User: How does a binder grip a surface where aromatic rings, which favor burial, sit among charged side chains that need water or a partner? That is the problem at this site on [ribosomal protein bS18]-alanine N-acetyltransferase from an unclassified Zixibacteria bacterium.

The target sequence: MCPEVEHITIERMGENDLEEVARLERLCFSDPWSKKSFEEELKHRFSIPLVVKCNTRVIGYVCLWHLYDQMEIANFAISPEHRGKGIGKMMMERVLLEAKKRGCSSVMLSVRESNLSALSLYAKSGFIEVERRKNYYRHPTEDAIIMMRNL

The starting nanobody: DVQLVESGGGLVQPGGSLRLSCAYSGSIYSNAVMDWYRQAPGKERELVAGILRIAPNVADSTNYADSVKGRFTISRDSAKNTVYLQMNSLKPEDTAVYYCNALQRRYPDIYDYWGQGTQVTVSS

The predicted pose of the binder on its target:
């Protein structure tokens, strides 16, 4: 548990973060990205991988893709023990800042239709549903809700 | 099982026009990033133009290399599963093999699909 909010930072993900990020990914998702997928995010020129740290501990992360005038949230997670404390909102505010700084006109994402807490966060952040994709997710099979926010 | 097939290349004089087509099949989602790349002899493959549609009812996002802005137009006809590159005011430096590319998330993986290419030659 992070003892003080003022010790929370959001910074660029680096190679030294990958073990913790991969561990959290397995904890947070039933069909997790591999460590190799995160390694590739460090290399993709369109990727903006960020970590949320309390002091030196990784407590969350977001992988952004800057595609033309669009920003995609490709992965977004908060460690279970740090949820419900405003950290998701803090991360989202940083995402919107990154998108605005790059001149993006919108931000988009996909989410499991059963992920009610993420849907609530995104709705409170001004995202709206624009599409559903049948059987987009696996393990288990599930539809995705595609959400977007104009900037 | 995804295929991209380019067509519309050929020989054209400077100042001429061509329209390239990229027909796609298989499970390409409407929100895939669809790009045209080109590769001239002895050069690296370079992005020419790209188009992204987040959802059916949202306007397309497009991007162009500086060298083709104002001369080339990318467009997408989802009903025909086709992306077009309209090339006007062609120059000898536009001579290249043009490749269609699709970048698509199939969670949790990212897939990068390429067509076979179509030759465009601009010569007097």
């Amino acid at each position: 548990m992070c003892p003080e909010v003022e010790h929370i930072t959001i910074e660029r993900m680096g190679e030294n973060d990958l073990e913790e990020v991969a561990r959290l990914e397995r904890l947070c998702f039933s069909d997790p990205w591999s460590k190799k997928s995160f390694e590739e995010e460090l290399k993709h020129r369109f990727s903006i991988p960020l970590v949320v740290k309390c002091n030196t501990r990784v407590i969350g992360y977001v992988c952004l893709w800057h595609l033309y005038d669009q920003m995609e949230i490709a992965n977004f997670a908060i460690s279970p023990e740090h949820r419900g404390k405003g950290i998701g909102k803090m991360m989202m505010e940083r995402v919107l800042l990154e998108a605005k700084k790059r001149g993006c006109s919108s931000v988009m994402l996909s989410v499991r239709e059963s992920n009610l807490s993420a849907l609530s966060l995104y709705a409170k952040s001004g995202f709206i549903e624009v599409e559903r994709r049948k059987n987009y997710y696996r393990h288990p099979t599930e539809d995705a809700i595609i959400m977007m926010r104009n900037l | 099982d995804v295929q991209l097939v380019e067509s519309g290349g050929g020989l054209v004089q400077p100042g001429g026009s061509l329209r390239l087509s990229c027909a796609y099949s298989g499970s390409i989602y409407s929100n895939a990033v669809m790009d045209w790349y080109r590769q001239a002899p002895g050069k690296e493959r370079e992005l020419v133009a790209g188009i992204l549609r987040i959802a059916p009812n949202v306007a397309d996002s497009t991007n162009y290399a500086d060298s083709v802005k104002g001369r080339f137009t990318i467009s997408r006809d989802s009903a025909k599963n086709t992306v077009y590159l309209q090339m006007n005011s062609l120059k000898p430096e536009d001579t290249a093999v043009y490749y269609c590319n699709a970048l698509q998330r199939r969670y949790p993986d990212i897939y990068d699909y390429w067509g076979q290419g179509t030759q465009v030659t601009v010569s007097s």

Reply: It has to cover the rings without stranding the charges. The structures and binding changes here come from computation, not the lab. Residues are numbered sequentially along each chain, without an antibody scheme. Each design makes one replacement in the binder and is compared with the parent, the best design so far.

User: How does binding shift, if at all, with Pro108 to Val in CDR3?

Reply: It isn't predicted to shift. Valine rests against the target's Trp33 as proline does. Elsewhere, binder Ser30 gains a hydrogen bond to target Arg133, while binder Tyr107 leaves target Tyr136. The parent stays.

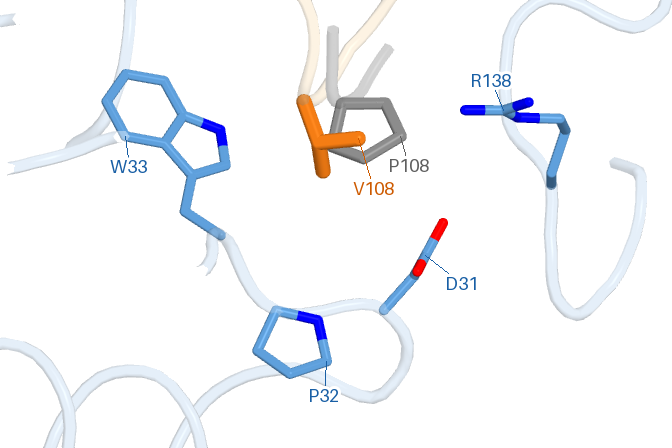
Pro108 to Val near target Asp31, Pro32 and Trp33, with the old side chain gray, the new one orange and target residues blue. Throughout, dashed lines are the polar contacts of just the one model drawn; some don't hold up in repeat predictions, and the text doesn't count them.

User: Is Arg105 to Pro, also in CDR3, an upgrade or a downgrade?

Reply: A predicted downgrade. Arginine lies against the target's Trp65 and forms a salt bridge with its Glu72. Proline lacks that reach and restricts the backbone, either of which could matter. Its own contacts are unknown because the complex cannot be modelled with confidence.

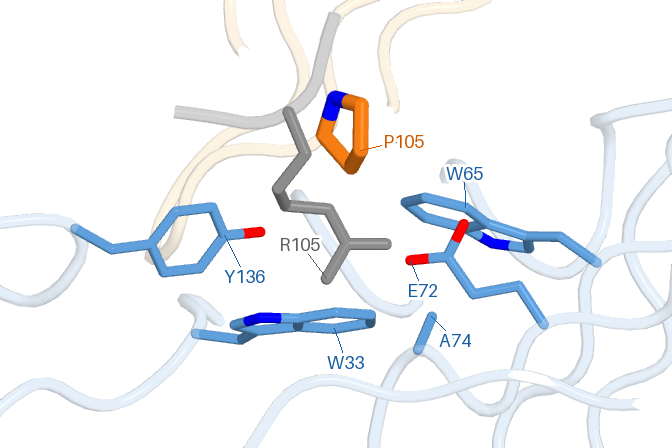
Arg105 to Pro, with target Trp65 and Glu72.

User: Does Asp35 to Phe, in CDR1, bind more tightly or more loosely than the parent?

Reply: Much more loosely, by prediction. Aspartate hydrogen-bonds to the target's Tyr68, which a phenyl ring cannot do in the same way. No reliable pose emerges, so blaming the lost bond or the added bulk is an inference.

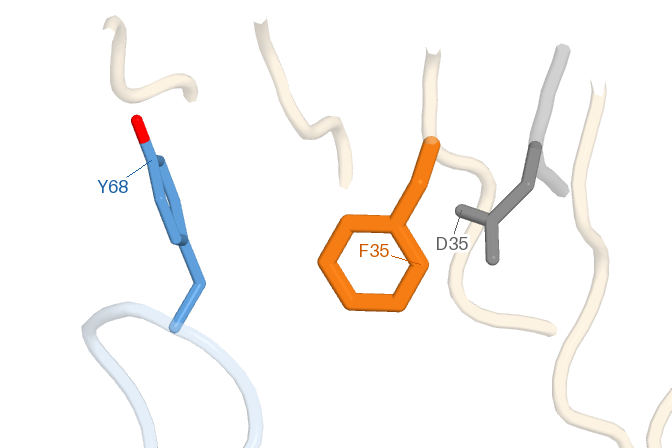
Asp35 to Phe, with target Tyr68.

User: What does Asp35 to Tyr do?

Reply: It weakens computed binding, again leaving the pose uncertain. Tyrosine's hydroxyl can hydrogen-bond, but it sits beyond a rigid ring and is probably a poor stand-in for the carboxylate facing target Tyr68.

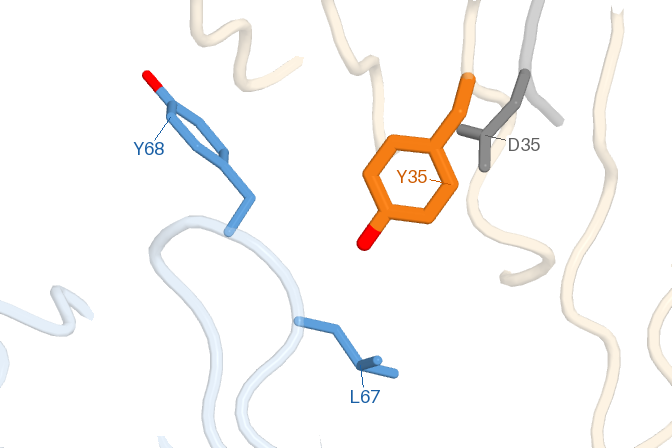
Asp35 to Tyr, with target Leu67 and Tyr68.

User: Does Asn57 to Phe, in CDR2, tend to improve or spoil binding?

Reply: It seems to do neither in the model. Neither side chain keeps a lasting contact with the target, and extra hydrophobic surface offers little without something to bury it against.

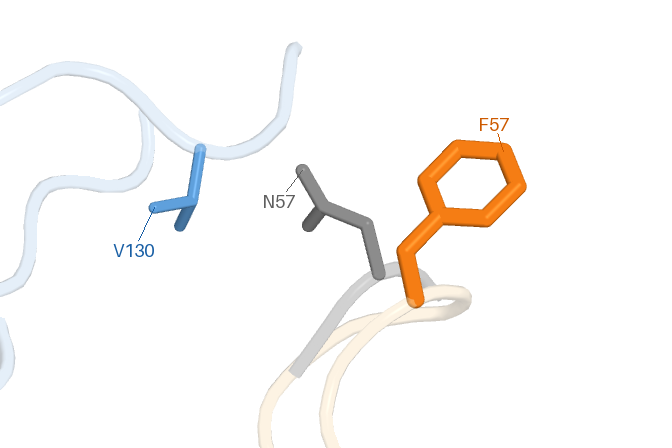
Asn57 to Phe, with target Val130.

User: What is the expected affinity change for Arg105 to Leu?

Reply: None to speak of is expected, so the parent stays. Leucine gives up the salt bridge to target Glu72 but keeps Trp65 and adds Leu67. Binder Tyr107 also trades target Tyr136 and Tyr137 for Trp65. Hydrophobic packing may be making up for the missing charge pair.

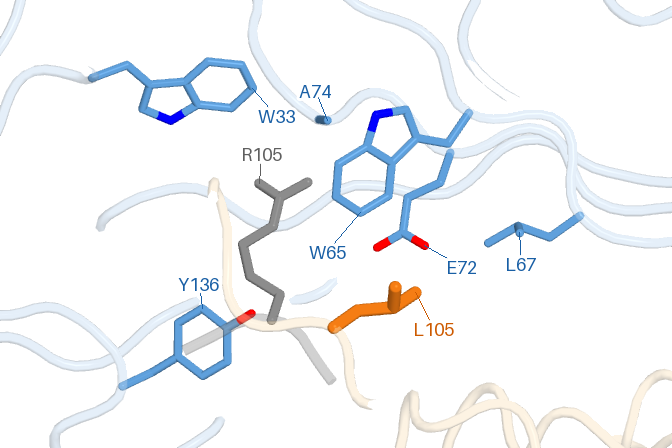
Arg105 to Leu, with target Trp65, Leu67 and Glu72.

User: How does binding shift with Ile110 to Val, in CDR3?

Reply: It shifts upward in the prediction, and this design becomes the parent. Both side chains are branched hydrocarbons that lean on the target's Trp65. Valine, shorter by one carbon, may fit more easily, but the contacts do not explain the gain.

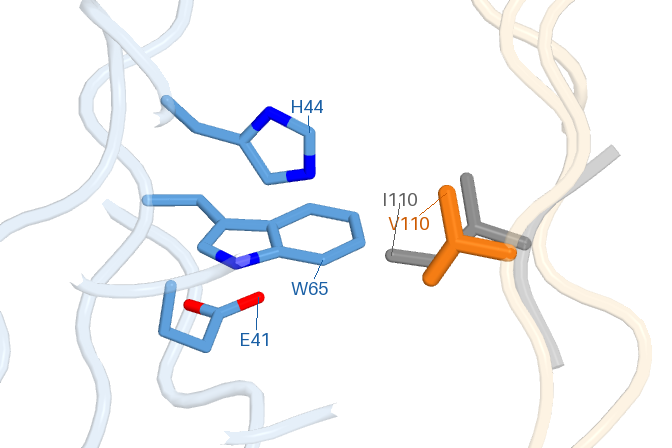
Ile110 to Val, with target Glu41, His44 and Trp65.

User: Is Tyr107 to Val, in the same loop, an upgrade or a downgrade?

Reply: A sideways move, as modelled. Tyrosine touches the target's Asp31, Trp33, Tyr136 and Tyr137, hydrogen-bonds to the Asp31 backbone, and uses its own backbone to bond with target Arg138. Valine keeps only Trp33 but finds Trp65, while binder Arg105 picks up target Leu67. The loop appears to compensate by repacking.

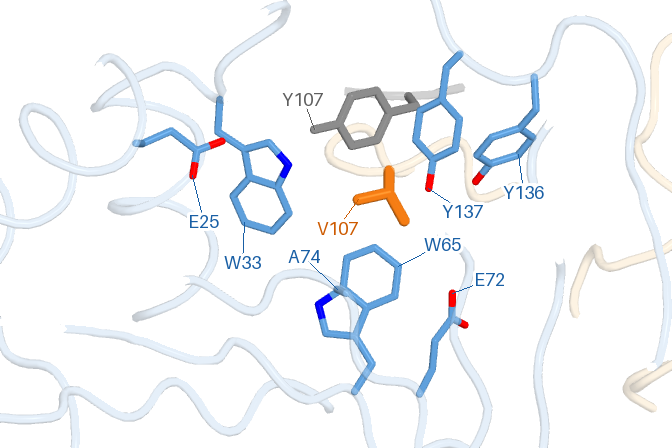
Tyr107 to Val, with target Trp33, Trp65, Tyr136 and Tyr137.

User: Does Arg105 to Gly bind more tightly or more loosely?

Reply: Far more loosely, the prediction says, with no dependable pose. In this parent, arginine meets the target's Trp65 and Ala74 and pairs with Glu72. Glycine has no side chain and makes the loop more flexible. Since leucine is tolerated and proline is not, the position seems to need reach and packing more than charge.

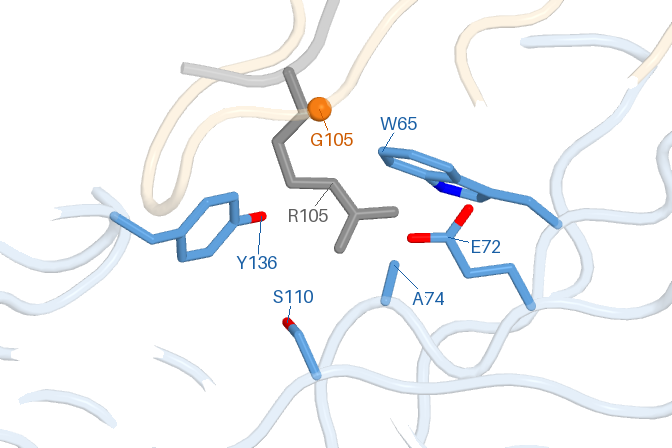
Arg105 to Gly, with target Trp65, Glu72 and Ala74.

User: What does Arg53 to Ser, in CDR2, do?

Reply: Nothing notable; predicted binding holds steady. Arginine forms a salt bridge with the target's Glu131 but also sits near its positive Arg133. Serine engages neither, so an attraction and a repulsion may vanish together. Neighboring CDR2 residues also gain packing on target Val130, Glu131 and Met148.

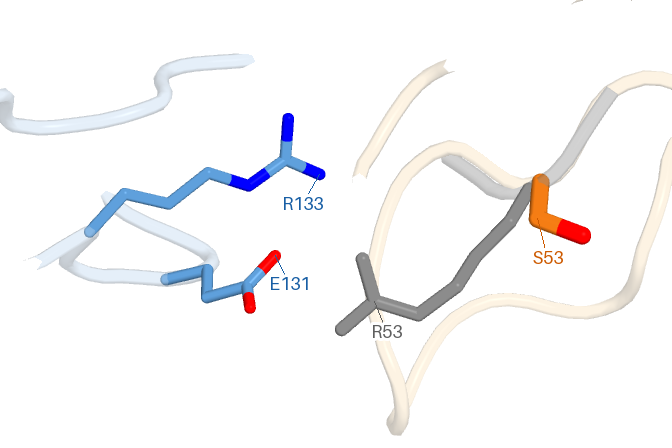
Arg53 to Ser, with target Glu131 and Arg133.

User: With Val110 in place, does Pro108 to Val tend to improve or spoil binding?

Reply: It tends to spoil computed binding. Here proline touches both Asp31 and Trp33 of the target, while valine keeps only Trp33, and binder Tyr107 loses its own Trp33 contact. Proline's additional contact in this parent may be why a previously neutral replacement now has a cost.

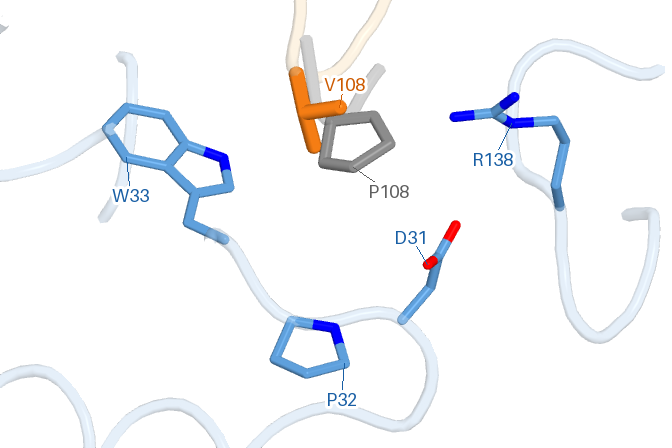
Pro108 to Val in the Val110 parent, with target Asp31, Pro32 and Trp33.

User: What affinity change is expected for Tyr107 to Asn?

Reply: Essentially none is predicted. Asparagine gives up tyrosine's contacts with target Asp31, Tyr136, Tyr137 and Arg138. It instead sits against Trp33 and Trp65, hydrogen-bonding to Trp33 and the Ala74 backbone. As with valine, a new foothold on Trp65 may offset the losses.

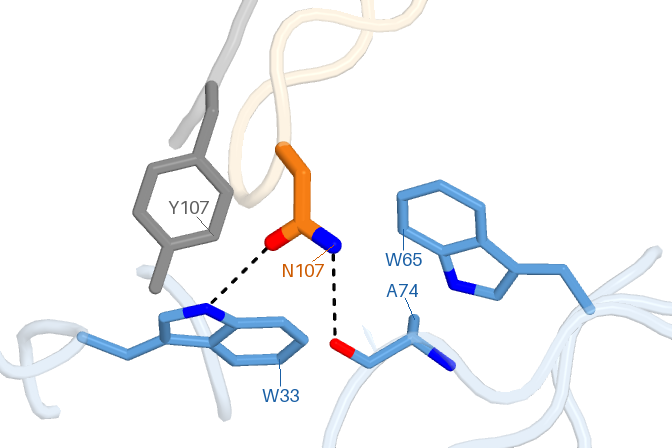
Tyr107 to Asn, with the old binder laid onto the new pose beside target Trp33, Trp65 and Ala74.

User: Does binding shift with Arg53 to Lys?

Reply: Not in the model. Lysine keeps the positive charge but has no persistent target contact, losing both the bridge to Glu131 and the closeness to Arg133. Together with serine, this suggests that the bridge brings little net benefit. The parent still differs from the start only by Val110.

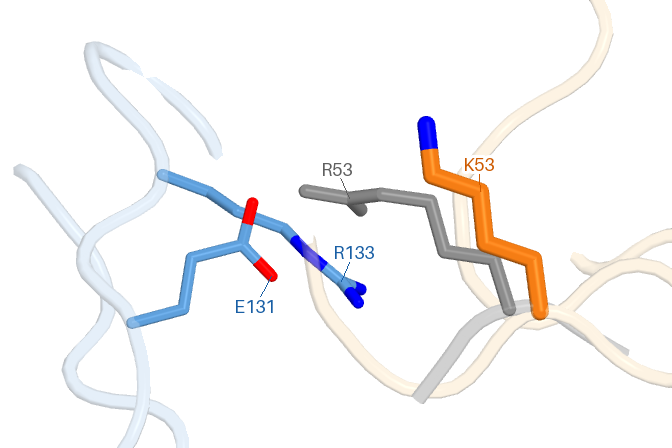
Arg53 to Lys, with target Glu131 and Arg133.

User: Is Ile54 to Arg, next along CDR2, an upgrade or a downgrade?

Reply: A predicted upgrade, and the new parent. Isoleucine touches the target's Gln70, with a backbone hydrogen bond to Arg133. Arginine loses that bond but keeps Gln70, adds Met148, forms a salt bridge with Asp69 and hydrogen-bonds to Ser106, all on the target. A long chain with a charged tip plausibly suits this mixed patch, even though binder Arg105 loses its bridge to target Glu72.

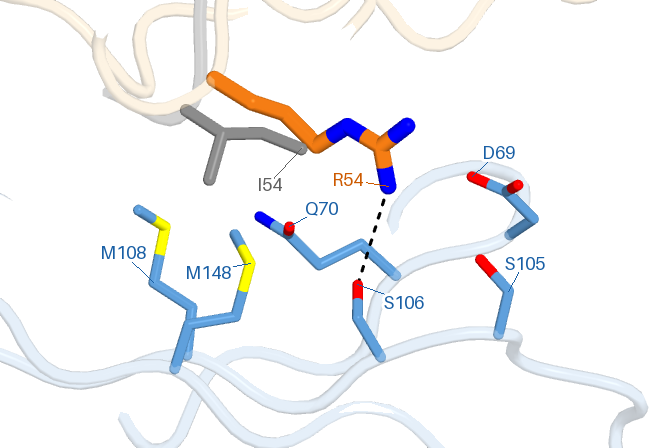
Ile54 to Arg, with target Asp69, Gln70, Ser106 and Met148.

User: Does Asp35 to Glu bind more tightly or more loosely?

Reply: Much more tightly, by prediction, so it is carried forward. Glutamate keeps the hydrogen bond to the target's Tyr68 and adds a salt bridge with its Arg45. The extra methylene probably brings the carboxylate within reach, whereas the aromatic replacements add size but remove the charge. Binder Arg105 also regains target Glu72, and binder Leu103 takes its place against target Trp65.

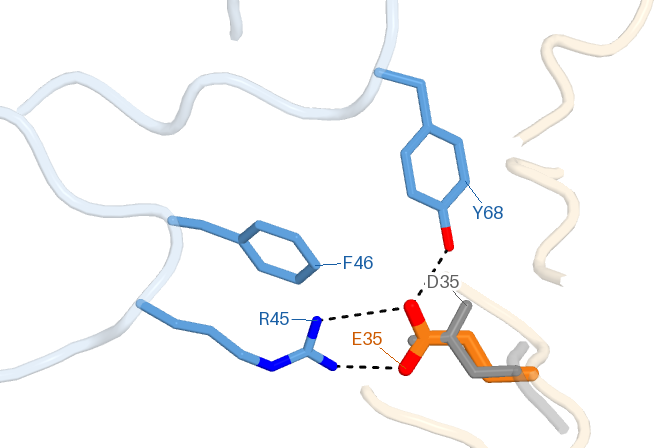
Asp35 to Glu, with target Arg45, Phe46 and Tyr68.

User: What does Tyr107 to Thr do in this parent?

Reply: It sharply weakens predicted binding. Threonine hydrogen-bonds to target Trp33 and still touches Tyr136, but loses Asp31 and Tyr137. Unlike valine and asparagine, it does not pick up Trp65. Binder Arg106 also approaches the like-charged target Arg138, though that happens with valine too, at no net cost. Missing compensation is a plausible cause, but the parent has also changed, so threonine's chemistry may not be the whole reason.

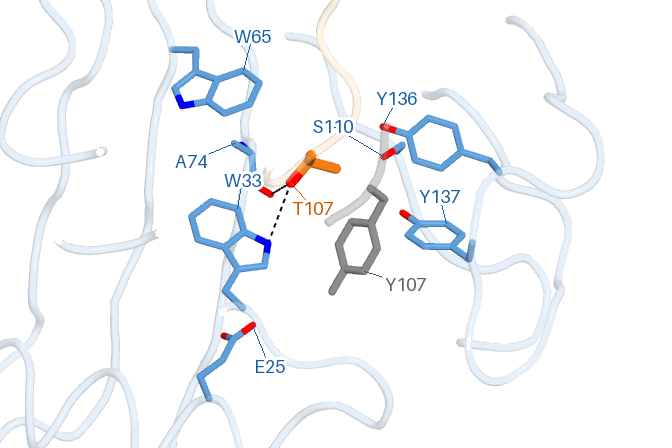
Tyr107 to Thr, with target Trp33, Trp65, Tyr136 and Tyr137.

User: Does Leu52 to Pro, in CDR2, tend to improve or spoil binding?

Reply: It spoils modelled binding badly, and no trustworthy pose remains. Leucine nestles against the target's Leu67, Tyr68 and Gln70. Proline is shorter and lacks a backbone NH, so it may both lose this packing and distort the loop carrying binder Arg54.

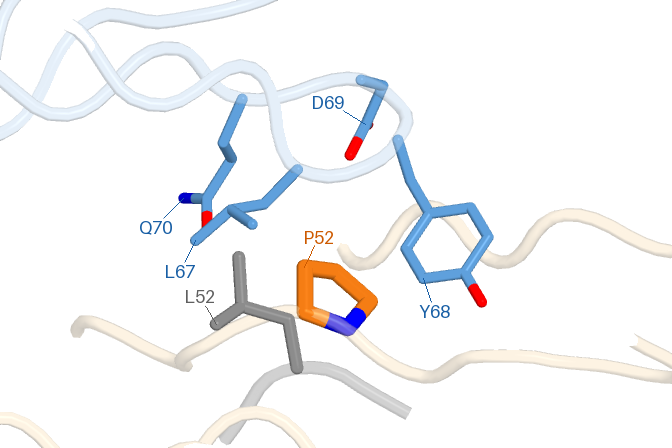
Leu52 to Pro, with target Leu67, Tyr68 and Gln70.

User: What is the expected affinity change for Pro108 to Ile?

Reply: A decrease is expected. Isoleucine keeps target Trp33 but loses Asp31, and binder Tyr107 again comes away from Trp33. This echoes valine in the Val110 parent, suggesting that proline's ring shapes the loop to hold these contacts together.

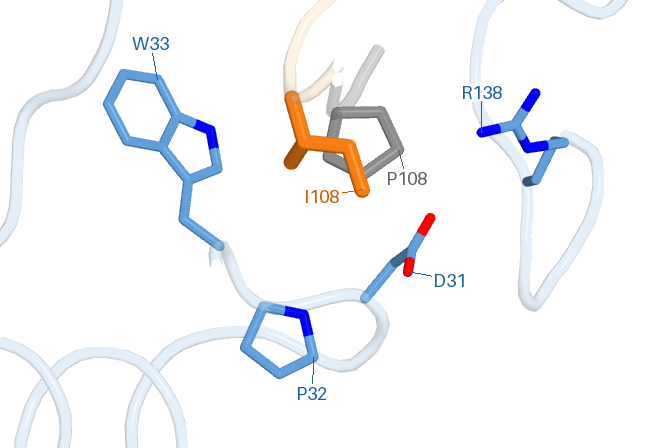
Pro108 to Ile, with target Asp31, Pro32 and Trp33.

User: Which design is best overall?

Reply: The one combining Ile110 to Val, Ile54 to Arg and Asp35 to Glu. It is predicted to bind far better than the start, with a confidently modelled interface.

Its sequence: DVQLVESGGGLVQPGGSLRLSCAYSGSIYSNAVMEWYRQAPGKERELVAGILRRAPNVADSTNYADSVKGRFTISRDSAKNTVYLQMNSLKPEDTAVYYCNALQRRYPDVYDYWGQGTQVTVSS

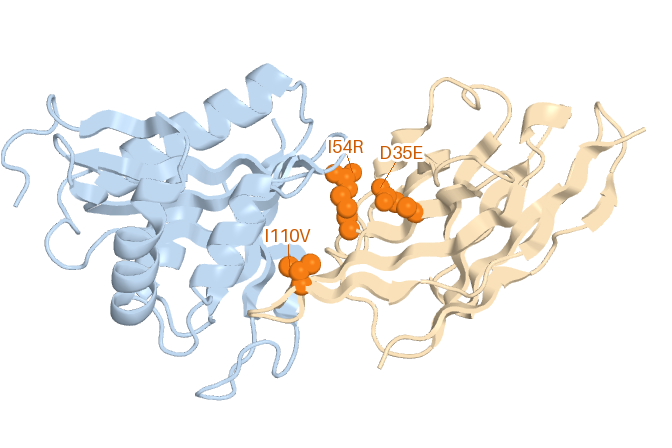
The final complex, with the target pale blue, the binder pale orange and the side chains that differ from the start as orange spheres.

User: What does this target want from a binder?

Reply: The predictions favor hydrophobic cover for its rings and polar side chains long enough to reach their partners. In CDR1, they favor Glu35, which links target Arg45 and Tyr68, with the binder's framework Tyr37 also bonding to Arg45. In CDR2, they favor Leu52 against target Leu67 and Tyr68, and Arg54, which in the final model hydrogen-bonds to target Gln70 and Ser106, although its Asp69 bridge does not persist.

In CDR3, binder Leu103 and the compact Val110 cover target Trp65, while Tyr107 and Pro108 meet target Asp31 and Trp33. Smaller residues at binder position 107 are tolerated only in designs where they find Trp65. Binder position 105 needs a substantial side chain, either arginine pairing with target Glu72 or, in the starting design, leucine. Binder positions 53 and 57 seem indifferent to the replacements tried.

The predictions argue against aromatic rings at binder position 35, proline at 52 or 105, glycine at 105, threonine at 107 and, once Val110 is present, branched side chains in place of Pro108.